# Mutating an antibody Fv against a ribosomal subunit interface protein

The target was a ribosomal subunit interface protein from Candidatus Doudnabacteria, possibly a single domain of it.

Target sequence: MNITIKTTNFKLTNAIREYVENKLKSLYRHSGKLQIARIELEFLETKHTGEKYRAEATVDAPHAVYRAESTMTDLYASIDTLIPKIVTQIEKNKEKSVSKNRKAQRELKAQQ

The site took in the loop around Phe10 and Lys11, the helix beginning at Asn14, the strand residues Phe43 and Tyr53, and the stretch from Thr73 to Tyr76.

Starting Fv: VH: QVQLKESGPGLVAPSQSLSITCTVSGFSITYYELHWVRQPPGKGLEWLGIIHPFNEKAYDSALMSRLSISKDNSKSQVFLKMNSLQSTDTAMYYCASPSRRRINIIMYWGQGTLVTVSA VL: DVLMTQTPLSLPVSLGDQASISCRSSQILEDDNGITWVEWYLQKPGQSPKLLIYKASKRASGVPDRFSGSGSGTDFTLKISGVEAEDLGVYYCFQSLEDPYTFGGGTQLEIK

Here is the predicted structure of the unmutated complex.
Amino acid sequence: MNITIKTTNFKLTNAIREYVENKLKSLYRHSGKLQIARIELEFLETKHTGEKYRAEATVDAPHAVYRAESTMTDLYASIDTLIPKIVTQIEKNKEKSVSKNRKAQRELKAQQ
Amino acid sequence: QVQLKESGPGLVAPSQSLSITCTVSGFSITYYELHWVRQPPGKGLEWLGIIHPFNEKAYDSALMSRLSISKDNSKSQVFLKMNSLQSTDTAMYYCASPSRRRINIIMYWGQGTLVTVSA
Amino acid sequence: DVLMTQTPLSLPVSLGDQASISCRSSQILEDDNGITWVEWYLQKPGQSPKLLIYKASKRASGVPDRFSGSGSGTDFTLKISGVEAEDLGVYYCFQSLEDPYTFGGGTQLEIK
């Protein structure tokens, strides 16, 4: 999986890069088909309700795009909360595929 | 309120090891980096090293063979160890941290602890 | 390693004068986003350093308007308009772009 990281209003350090990459590696346990992850990390200065960190992930697979966003007071906390949100979407997509296959098999049997 | 407090041995003999503890309150070291900086008496500030939230580290190039930084998140403590002390290691030692708003920028400093290396 | 060279080493001024402190780096201190990672600190006698300027030109919270930072590339300047007694101490520039991070040698601001 190719990972790109963009930061706005703060510096992308090697520590941040390694942390993001390690967290995204855990997604492979849920899908081996993930291709590209685009990560945006932004410090929101005086926007809306104060100073917070926004983290956004867009993860591409052959027939799906998974997207999650989190805004927290701490950068690493914002990164941490992205992962379960993406996992939920991956697992929902797997359930949809299983349901469609079962429906298609039942419809084929009914034509017999 | 963020507070940093260094605790060190005061006087240490040459060739021995230095251990300094930075105790942090009002601020989580789990998610934030800490820096060590020293200042020999009457001289300027010297950056020593950094420990990041998940134990990635960097050190001053000239001192890296003698330095080790570690931490204990549960105790909210960061540790500096320096081996093979020389009289030129006599200095005020500071720990320092960013703020939540400016994570790449040192903002908070401890009061410092003086370490004297003398025979 | 990045060398930070400050001039002058000692700067005697009269109260109310303008003071100008120069810092020169051995490398360009601008990141890929065009942000310059230079800080200025003031250390008053017997005290820990305090942040004055970050990202070359931005004043930290609570820092008076008489302090201004400027510069790009390898040349940076701290200016103090209307020096007050509370401004006395040692000023340090600091690069935070590339590890190992490095301080300048310091400039002592003192009254004539």
């Amino acid at each position: 999986m190719n990972i790109t990281i963009k930061t706005t209003n703060f510096k992308l350090t090697n520590a941040i890069r390694e942390y993001v990459e390690n967290k995204l590696k855990s997604l492979y346990r849920h899908s081996g088909k993930l291709q590209i992850a685009r990560i945006e990390l932004e410090f929101l200065e005086t926007k809306h309700t104060g100073e917070k960190y926004r983290a956004e992930a867009t993860v591409d697979a052959p027939h799906a795009v998974y997207r999650a966003e989190s805004t927290m007071t701490d950068l690493y906390a914002s990164i941490d909360t992205l992962i379960p949100k993406i996992v939920t979407q991956i697992e929902k997509n797997k359930e949809k595929s299983v349901s469609k296959n079962r429906k298609a098999q039942r419809e084929l049997k009914a034509q017999q | 309120q963020v507070q940093l407090k260094e605790s060190g041995p005061g006087l240490v003999a040459p060739s021995q090891s230095l251990s300094i503890t930075c105790t942090v309150s009002g601020f989580s070291i789990t998610y934030y980096e800490l820096h060590w900086v020293r200042q020999p008496p009457g001289k300027g500030l010297e950056w020593l090293g950094i420990i990041h939230p998940f134990n990635e580290k960097a050190y001053d190039s000239a001192l890296m063979s003698r330095l080790s930084i570690s931490k204990d998140n549960s105790k909210s403590q960061v540790f500096l160890k320096m081996n093979s002390l020389q009289s030129t290691d006599t200095a005020m030692y500071y720990c320092a941290s960013p703020s939540r708003r400016r994570i790449n920028i040192i903002m908070y400093w401890g009061q410092g602890t003086l370490v004297t290396v003398s025979a | 390693d990045v060398l930070m060279t400050q001039t002058p080493l000692s700067l005697p001024v009269s109260l109310g004068d303008q003071a100008s402190i120069s810092c020169r780096s051995s490398q360009i201190l601008e990141d890929d986003n065009g942000i310059t990672w230079v800080e200025w600190y003031l250390q008053k006698p017997g005290q820990s350093p305090k942040l004055l300027i970050y990202k070359a030109s931005k004043r930290a919270s609570g820092v008076p308007d008489r302090f201004s930072g400027s510069g790009s590339g390898t040349d940076f300047t701290l200016k103090i308009s209307g020096v007050e007694a509370e401004d006395l101490g040692v000023y340090y520039c600091f690069q935070s772009l590339e590890d190992p991070y490095t301080f300048g040698g310091g400039t002592q601001l003192e009254i004539k």

Every structure and outcome here came from computational prediction, and none was confirmed by experiment. Numbering runs sequentially along each chain, and residues without a heavy-chain or light-chain label are the target's. Each mutant was built on and compared with the template, the best design up to that point.

## 1. Heavy-chain p.Tyr31His and p.Glu56Asp

Heavy-chain Tyr31 lay against Asp74, Tyr76 and Ala77 and hydrogen-bonded to Asp80, while heavy-chain Glu56 bonded to Asn14 and the Ala15 backbone. The prediction marked this mutant as a worse binder, and it was dropped. The model could not place it reliably. Either shortened side chain may have fallen short of its partners.

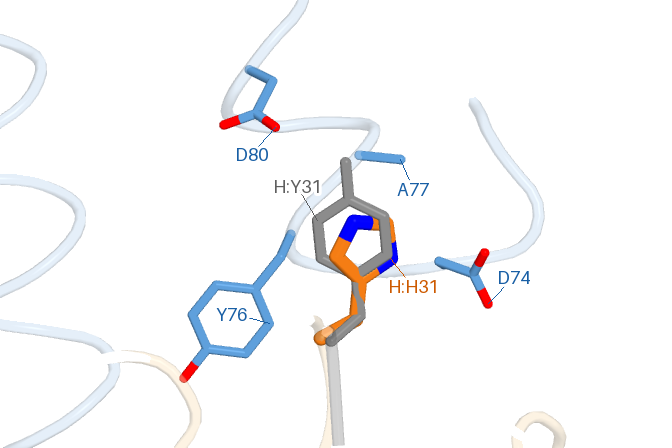
Heavy-chain p.Tyr31His overlaid on the template's pose near Asp74, Tyr76, Ala77 and Asp80, with the old side chain gray, the new one orange and target residues blue. The close-ups each come from a single predicted structure, whose polar contacts are dashed; a bond that most other predictions lack is treated as absent in the text.

## 2. Heavy-chain p.Asn104Gln

Heavy-chain Asn104, in CDR-H3, rested on Lys11 and hydrogen-bonded to its backbone. The mutant's predicted hold was stronger, and it became the template. Glutamine kept those contacts and also reached Phe10, probably thanks to its extra methylene. Elsewhere, heavy-chain Arg101 traded its Glu51 salt bridge for a bond to the His48 backbone.

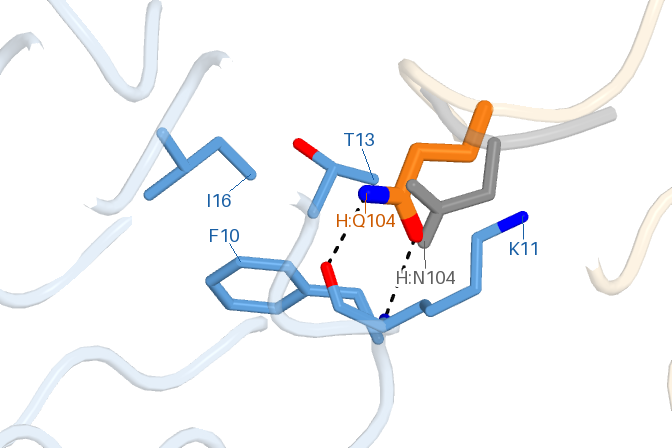
Heavy-chain p.Asn104Gln beside Phe10, Lys11, Thr13 and Ile16.

## 3. Heavy-chain p.Phe54Asn and p.Arg101Leu

Heavy-chain Phe54, in CDR-H2, leaned on Tyr19 and Tyr76. Heavy-chain Arg101 bonded to the His48 backbone but sat near the positive Lys52. Of template and mutant, the better predicted binder was the mutant, so both mutations were kept. The asparagine met Ala15 and hydrogen-bonded to Glu18, while the leucine only grazed Phe43, His48 and Lys52. The new bond or the relief of charge repulsion could account for the gain.

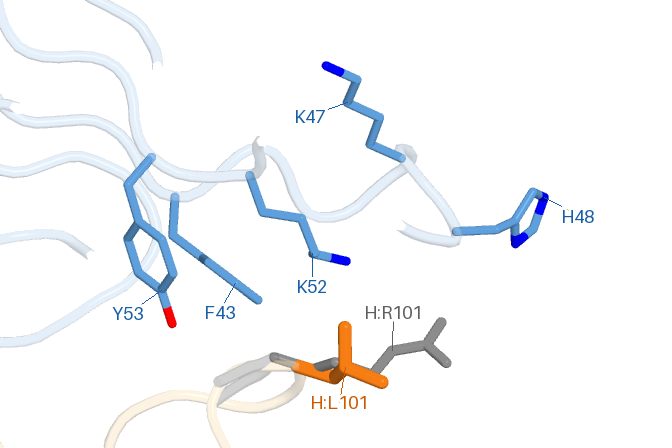
Heavy-chain p.Arg101Leu among Phe43, Lys47, His48, Lys52 and Tyr53.

## 4. Light-chain p.Asn33Thr and p.Ser96Arg

Light-chain Asn33 hydrogen-bonded to the Thr7 backbone, and the backbone of light-chain Ser96 bonded to Lys11. This mutant was predicted to bind far worse and was discarded. No dependable complex emerged. Threonine may have lacked the reach, or arginine may have crowded and repelled Lys11.

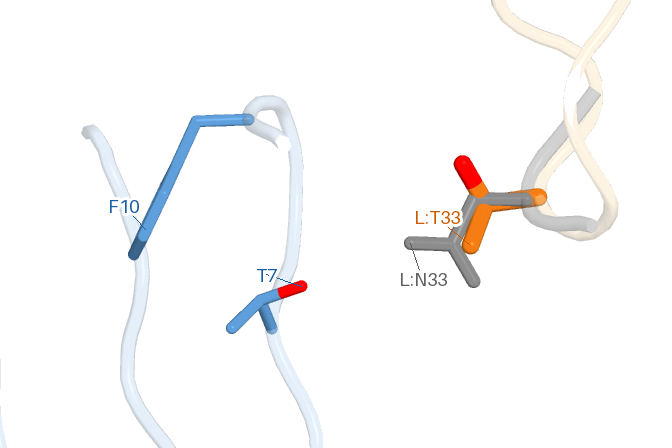
Light-chain p.Asn33Thr overlaid on the template's pose near Thr7 and Phe10.

## 5. Heavy-chain p.Ile103Asn

Heavy-chain Ile103 nestled among Phe10, Phe43 and Tyr53. With asparagine there, the computed hold was much weaker, and isoleucine stayed. The binding mode became uncertain, probably because a polar amide is poorly suited to this hydrophobic, aromatic patch.

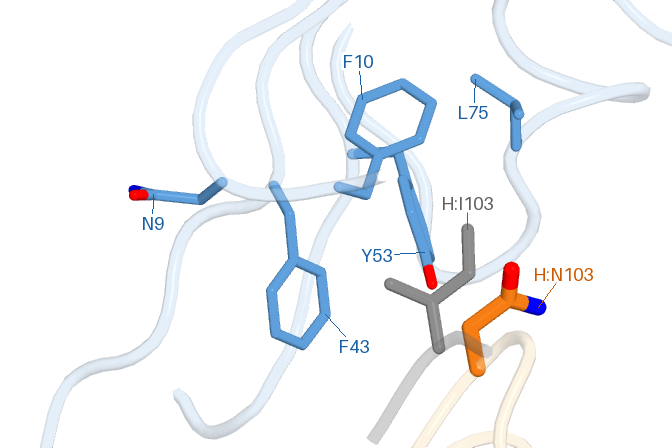
Heavy-chain p.Ile103Asn with Asn9, Phe10, Phe43, Tyr53 and Leu75.

## 6. Heavy-chain p.Gln104Gly

Heavy-chain Gln104 covered Phe10 and Lys11 and bonded to the Lys11 backbone. Of the two designs, the template was by far the better predicted binder, and it stood. The mutant had no settled placement. Asparagine and glutamine had both bonded here, so losing the amide likely mattered, perhaps along with a looser CDR-H3.

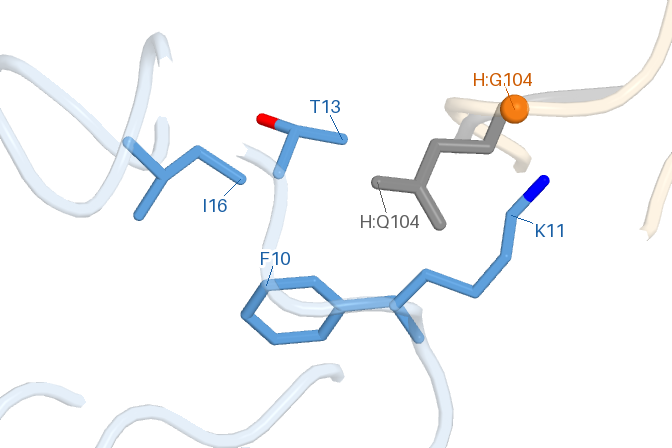
Heavy-chain p.Gln104Gly overlaid on the template's pose near Phe10, Lys11, Thr13 and Ile16.

## 7. Light-chain p.Ile35Leu

Light-chain Ile35, in CDR-L1, rested against Asn9. The mutant came out as a better predicted binder and became the template. Leucine touched the same residue, so the contacts do not explain the gain, though its different branching may have fitted more comfortably.

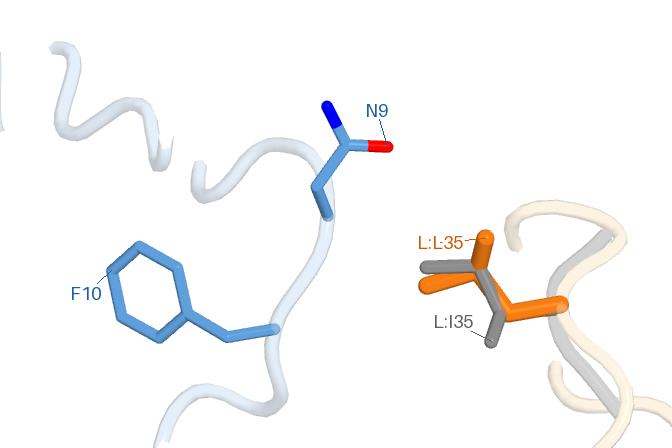
Light-chain p.Ile35Leu beside Asn9 and Phe10.

## 8. Heavy-chain p.Glu56Gln

Heavy-chain Glu56 lay against Asn14 and hydrogen-bonded to it, despite the nearby negative Glu18. The mutant's modelled hold was weaker, so glutamate remained. Glutamine bonded to Glu18 and the Ala15 backbone but let go of Asn14, and heavy-chain Tyr31 and Tyr32 shifted toward Asp74, giving up contacts with Tyr19 and Tyr76. Those losses apparently outweighed the removal of a repulsion.

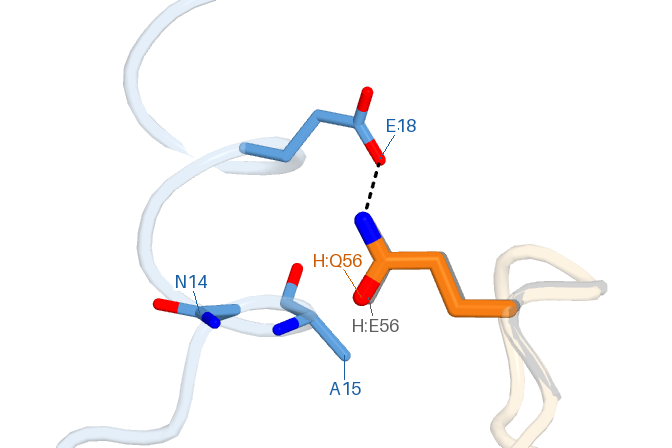
Heavy-chain p.Glu56Gln near Asn14, Ala15 and Glu18, with the template overlaid on the mutant's pose.

## 9. Light-chain p.Leu97Glu and p.Tyr101Gln

In CDR-L3, light-chain Leu97 bonded to Lys11 through its backbone, and light-chain Tyr101 just brushed that lysine. Neither template nor mutant was clearly the better predicted binder, and the template stayed. The glutamate only skimmed Lys11, forming no salt bridge, and the glutamine made no lasting contact. Both side chains seemed peripheral.

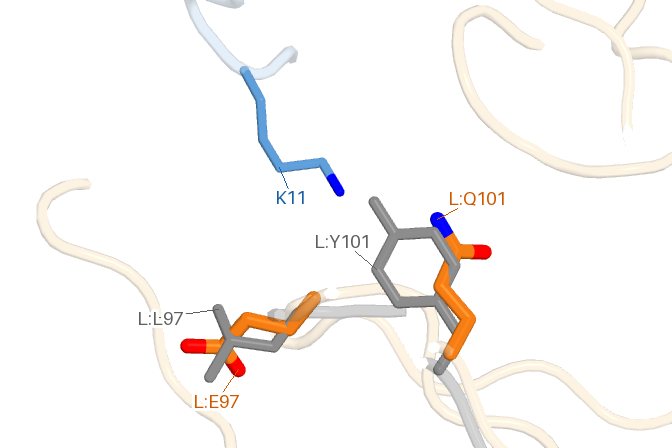
Light-chain p.Leu97Glu and p.Tyr101Gln around Lys11.

## 10. Heavy-chain p.Pro98Ala and p.Arg100Glu, light-chain p.Glu30Val

Heavy-chain Arg100 lightly touched Tyr53, Thr73 and Asp74, while heavy-chain Pro98 and light-chain Glu30 had no persistent target contact. The prediction marked this mutant as a better binder, and all three mutations were carried forward. The alanine and valine made no stable contact either, and the glutamate sat near the like-charged Asp74, which hardly explains a gain. The effect may have been indirect, since heavy-chain Leu101 now reached Glu51 and light-chain Tyr54 bonded to Glu45.

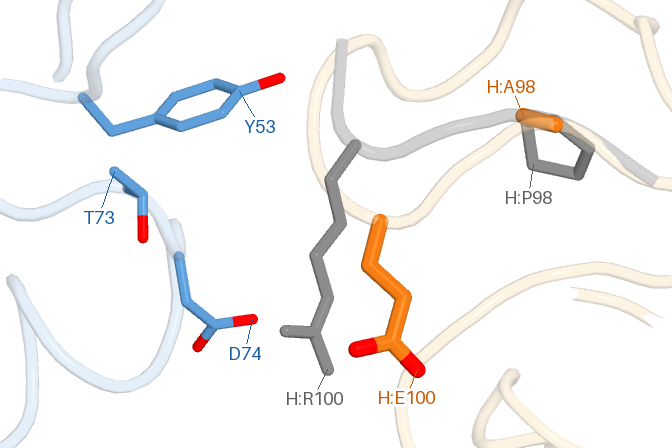
Heavy-chain p.Arg100Glu and p.Pro98Ala with Tyr53, Thr73 and Asp74.

## 11. Heavy-chain p.Leu101Gly

Heavy-chain Leu101 now lay against Glu51 and Thr73, its backbone bonded to Tyr53. With glycine, the predicted hold was far weaker, and leucine was retained. The model found no convincing arrangement. Removing the side chain probably cost both the packing and the loop rigidity supporting that backbone bond.

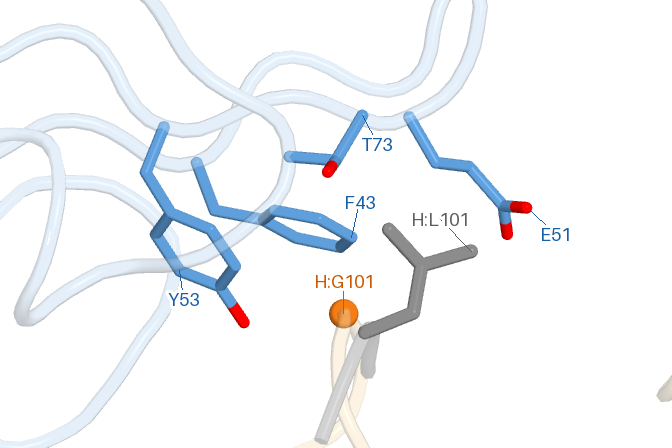
Heavy-chain p.Leu101Gly overlaid on the template's pose near Phe43, Glu51, Tyr53 and Thr73.

## 12. Light-chain p.Trp37Glu

The indole of light-chain Trp37 pressed against Phe10 and Lys11. Of the two designs, the template was much the better predicted binder, and it was kept. Glutamate left Phe10 and scarcely reached Lys11, and heavy-chain Leu101 lost its packing too. This spot seemed to need a broad ring more than a charge opposite to the lysine's.

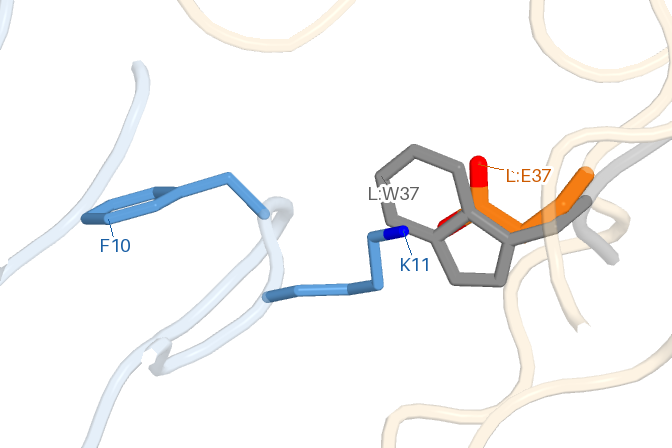
Light-chain p.Trp37Glu beside Phe10 and Lys11.

## 13. Heavy-chain p.Tyr31Asp, light-chain p.Tyr54Phe

Heavy-chain Tyr31 sat against Tyr19 and Tyr76, and light-chain Tyr54, a framework residue, hydrogen-bonded to Glu45. The mutant was computed to be a far worse binder and was set aside. Its placement was unreliable. Aspartate replaced a ring with negative charge near Asp74, and phenylalanine lacked the hydroxyl for Glu45. Either could have been responsible.

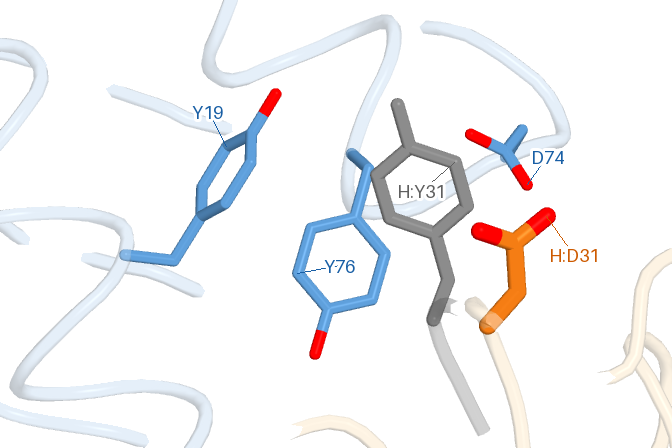
Heavy-chain p.Tyr31Asp overlaid on the template's pose near Tyr19, Asp74 and Tyr76.

## 14. Light-chain p.Leu35Ile, p.Tyr54Lys and p.Tyr101Asp

Light-chain Leu35 touched Asn9, while light-chain Tyr54 and Tyr101 bonded to Glu45 and Lys11, respectively. The mutant's expected hold was much weaker, leaving the template in place. No trustworthy complex formed, although both new charges were opposite to their would-be partners. The return to isoleucine undid an earlier gain, but its share could not be separated from the loss of two rings.

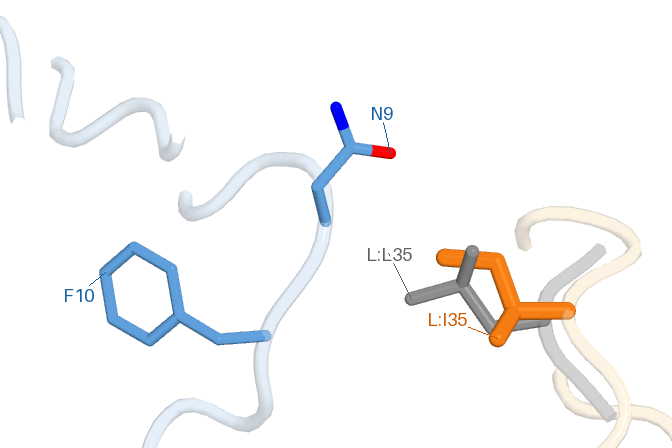
Light-chain p.Leu35Ile overlaid on the template's pose near Asn9 and Phe10.

## 15. Heavy-chain p.Glu56Asp and p.Leu101His, light-chain p.Ser96Phe

Heavy-chain Glu56 held Asn14, heavy-chain Leu101 met Glu51, Thr73 and Tyr53, and the light-chain Ser96 backbone bonded to Lys11. Of template and mutant, the template was predicted to bind far better, and it stayed. The Fv shifted on the target, and none of the new residues kept a stable contact. With three footholds disturbed together, no single mutation could be blamed.

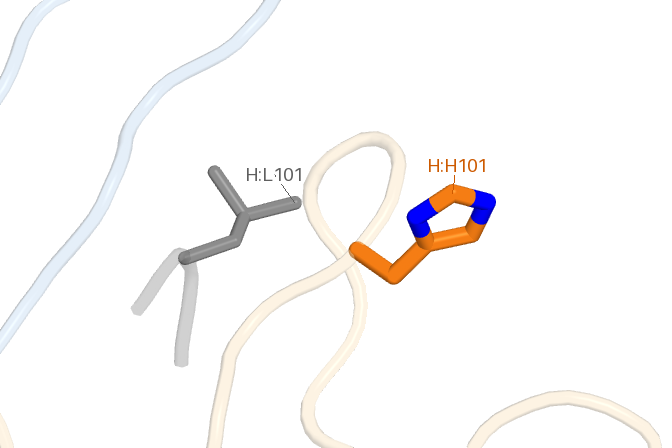
Heavy-chain p.Leu101His with the template overlaid on the mutant's pose, and no target residue close enough to draw.

## 16. Light-chain p.Tyr101Lys

Light-chain Tyr101 hydrogen-bonded to Lys11. The prediction marked the change as roughly neutral, and tyrosine was retained. The new lysine put positive charge near Lys11, but the light-chain Leu97 backbone regained its bond to that residue, perhaps compensating. As in mutant 9, this tyrosine looked dispensable.

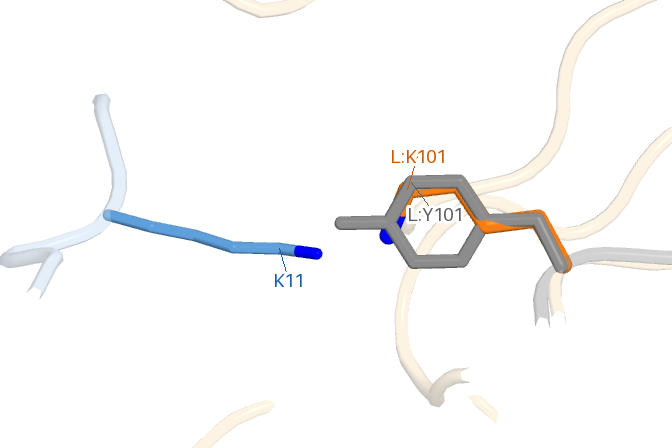
Light-chain p.Tyr101Lys beside Lys11.

## 17. Heavy-chain p.Glu56Ile

Heavy-chain Glu56 was still bonded to Asn14, close to Glu18. With isoleucine, the modelled hold was far weaker, and the mutant was dropped. Isoleucine lay against Ala15 and Glu18, and heavy-chain Tyr31 and Tyr32 lost contacts with Tyr19 and Tyr76. As with glutamine, leaving Asn14 seemed to unsettle the neighbouring aromatic packing.

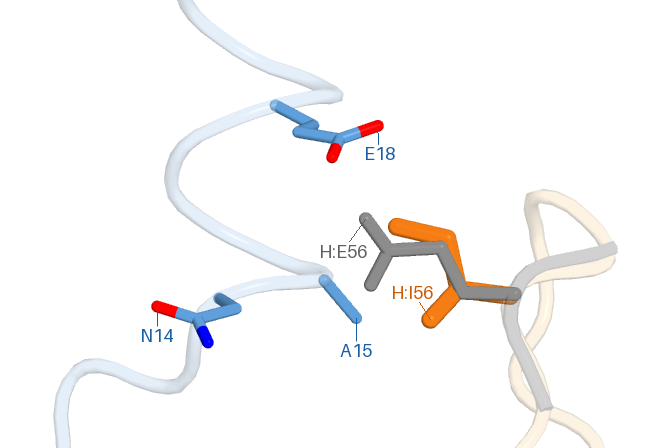
Heavy-chain p.Glu56Ile near Asn14, Ala15 and Glu18, with the template overlaid on the mutant's pose.

## The final design and what the target favors

The best design was mutant 10, which had a confidently modelled interface and was predicted to bind far better than the starting Fv. It carried heavy-chain p.Phe54Asn, p.Pro98Ala, p.Arg100Glu, p.Arg101Leu and p.Asn104Gln, with light-chain p.Glu30Val and p.Ile35Leu.

Final Fv: VH: QVQLKESGPGLVAPSQSLSITCTVSGFSITYYELHWVRQPPGKGLEWLGIIHPNNEKAYDSALMSRLSISKDNSKSQVFLKMNSLQSTDTAMYYCASASELRIQIIMYWGQGTLVTVSA VL: DVLMTQTPLSLPVSLGDQASISCRSSQILVDDNGLTWVEWYLQKPGQSPKLLIYKASKRASGVPDRFSGSGSGTDFTLKISGVEAEDLGVYYCFQSLEDPYTFGGGTQLEIK

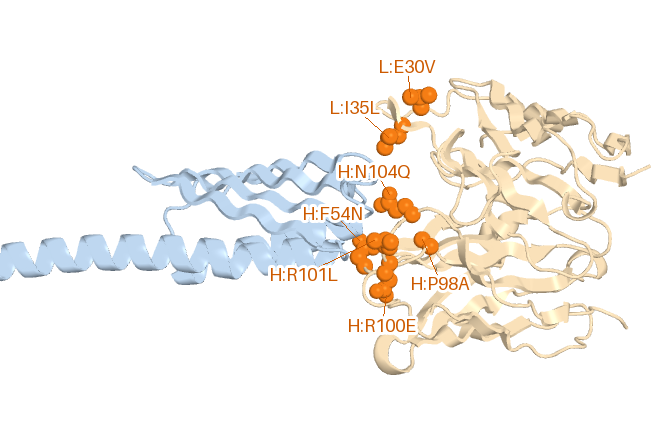
The whole final complex, with the target pale blue, the binder pale orange and side chains that differ from the start as orange spheres.

The predictions favored close packing around Phe10, Lys11 and Tyr53: a hydrophobe at heavy-chain 103, a long amide at heavy-chain 104 and a large aromatic at light-chain 37. They preferred leucine to glycine at heavy-chain 101 and to isoleucine at light-chain 35. At the helix, they favored glutamate at heavy-chain 56, bonded to Asn14 despite the neighbouring Glu18.

Other features were less firmly supported, having been changed only in combination or not at all. These were heavy-chain Tyr31 against Tyr19 and Tyr76, heavy-chain Asn54 at Glu18, light-chain Asn33 at Thr7, light-chain Ser96 at Lys11, and the ring of heavy-chain Arg102 and light-chain Tyr54, Lys55 and Lys58 around Glu45. Light-chain 97 and 101 appeared fairly tolerant.

The predictions argued against glycine at the contacting CDR-H3 positions, against polar or charged replacements for the hydrophobes on Phe10, and against giving up an established contact merely to improve the apparent charge match.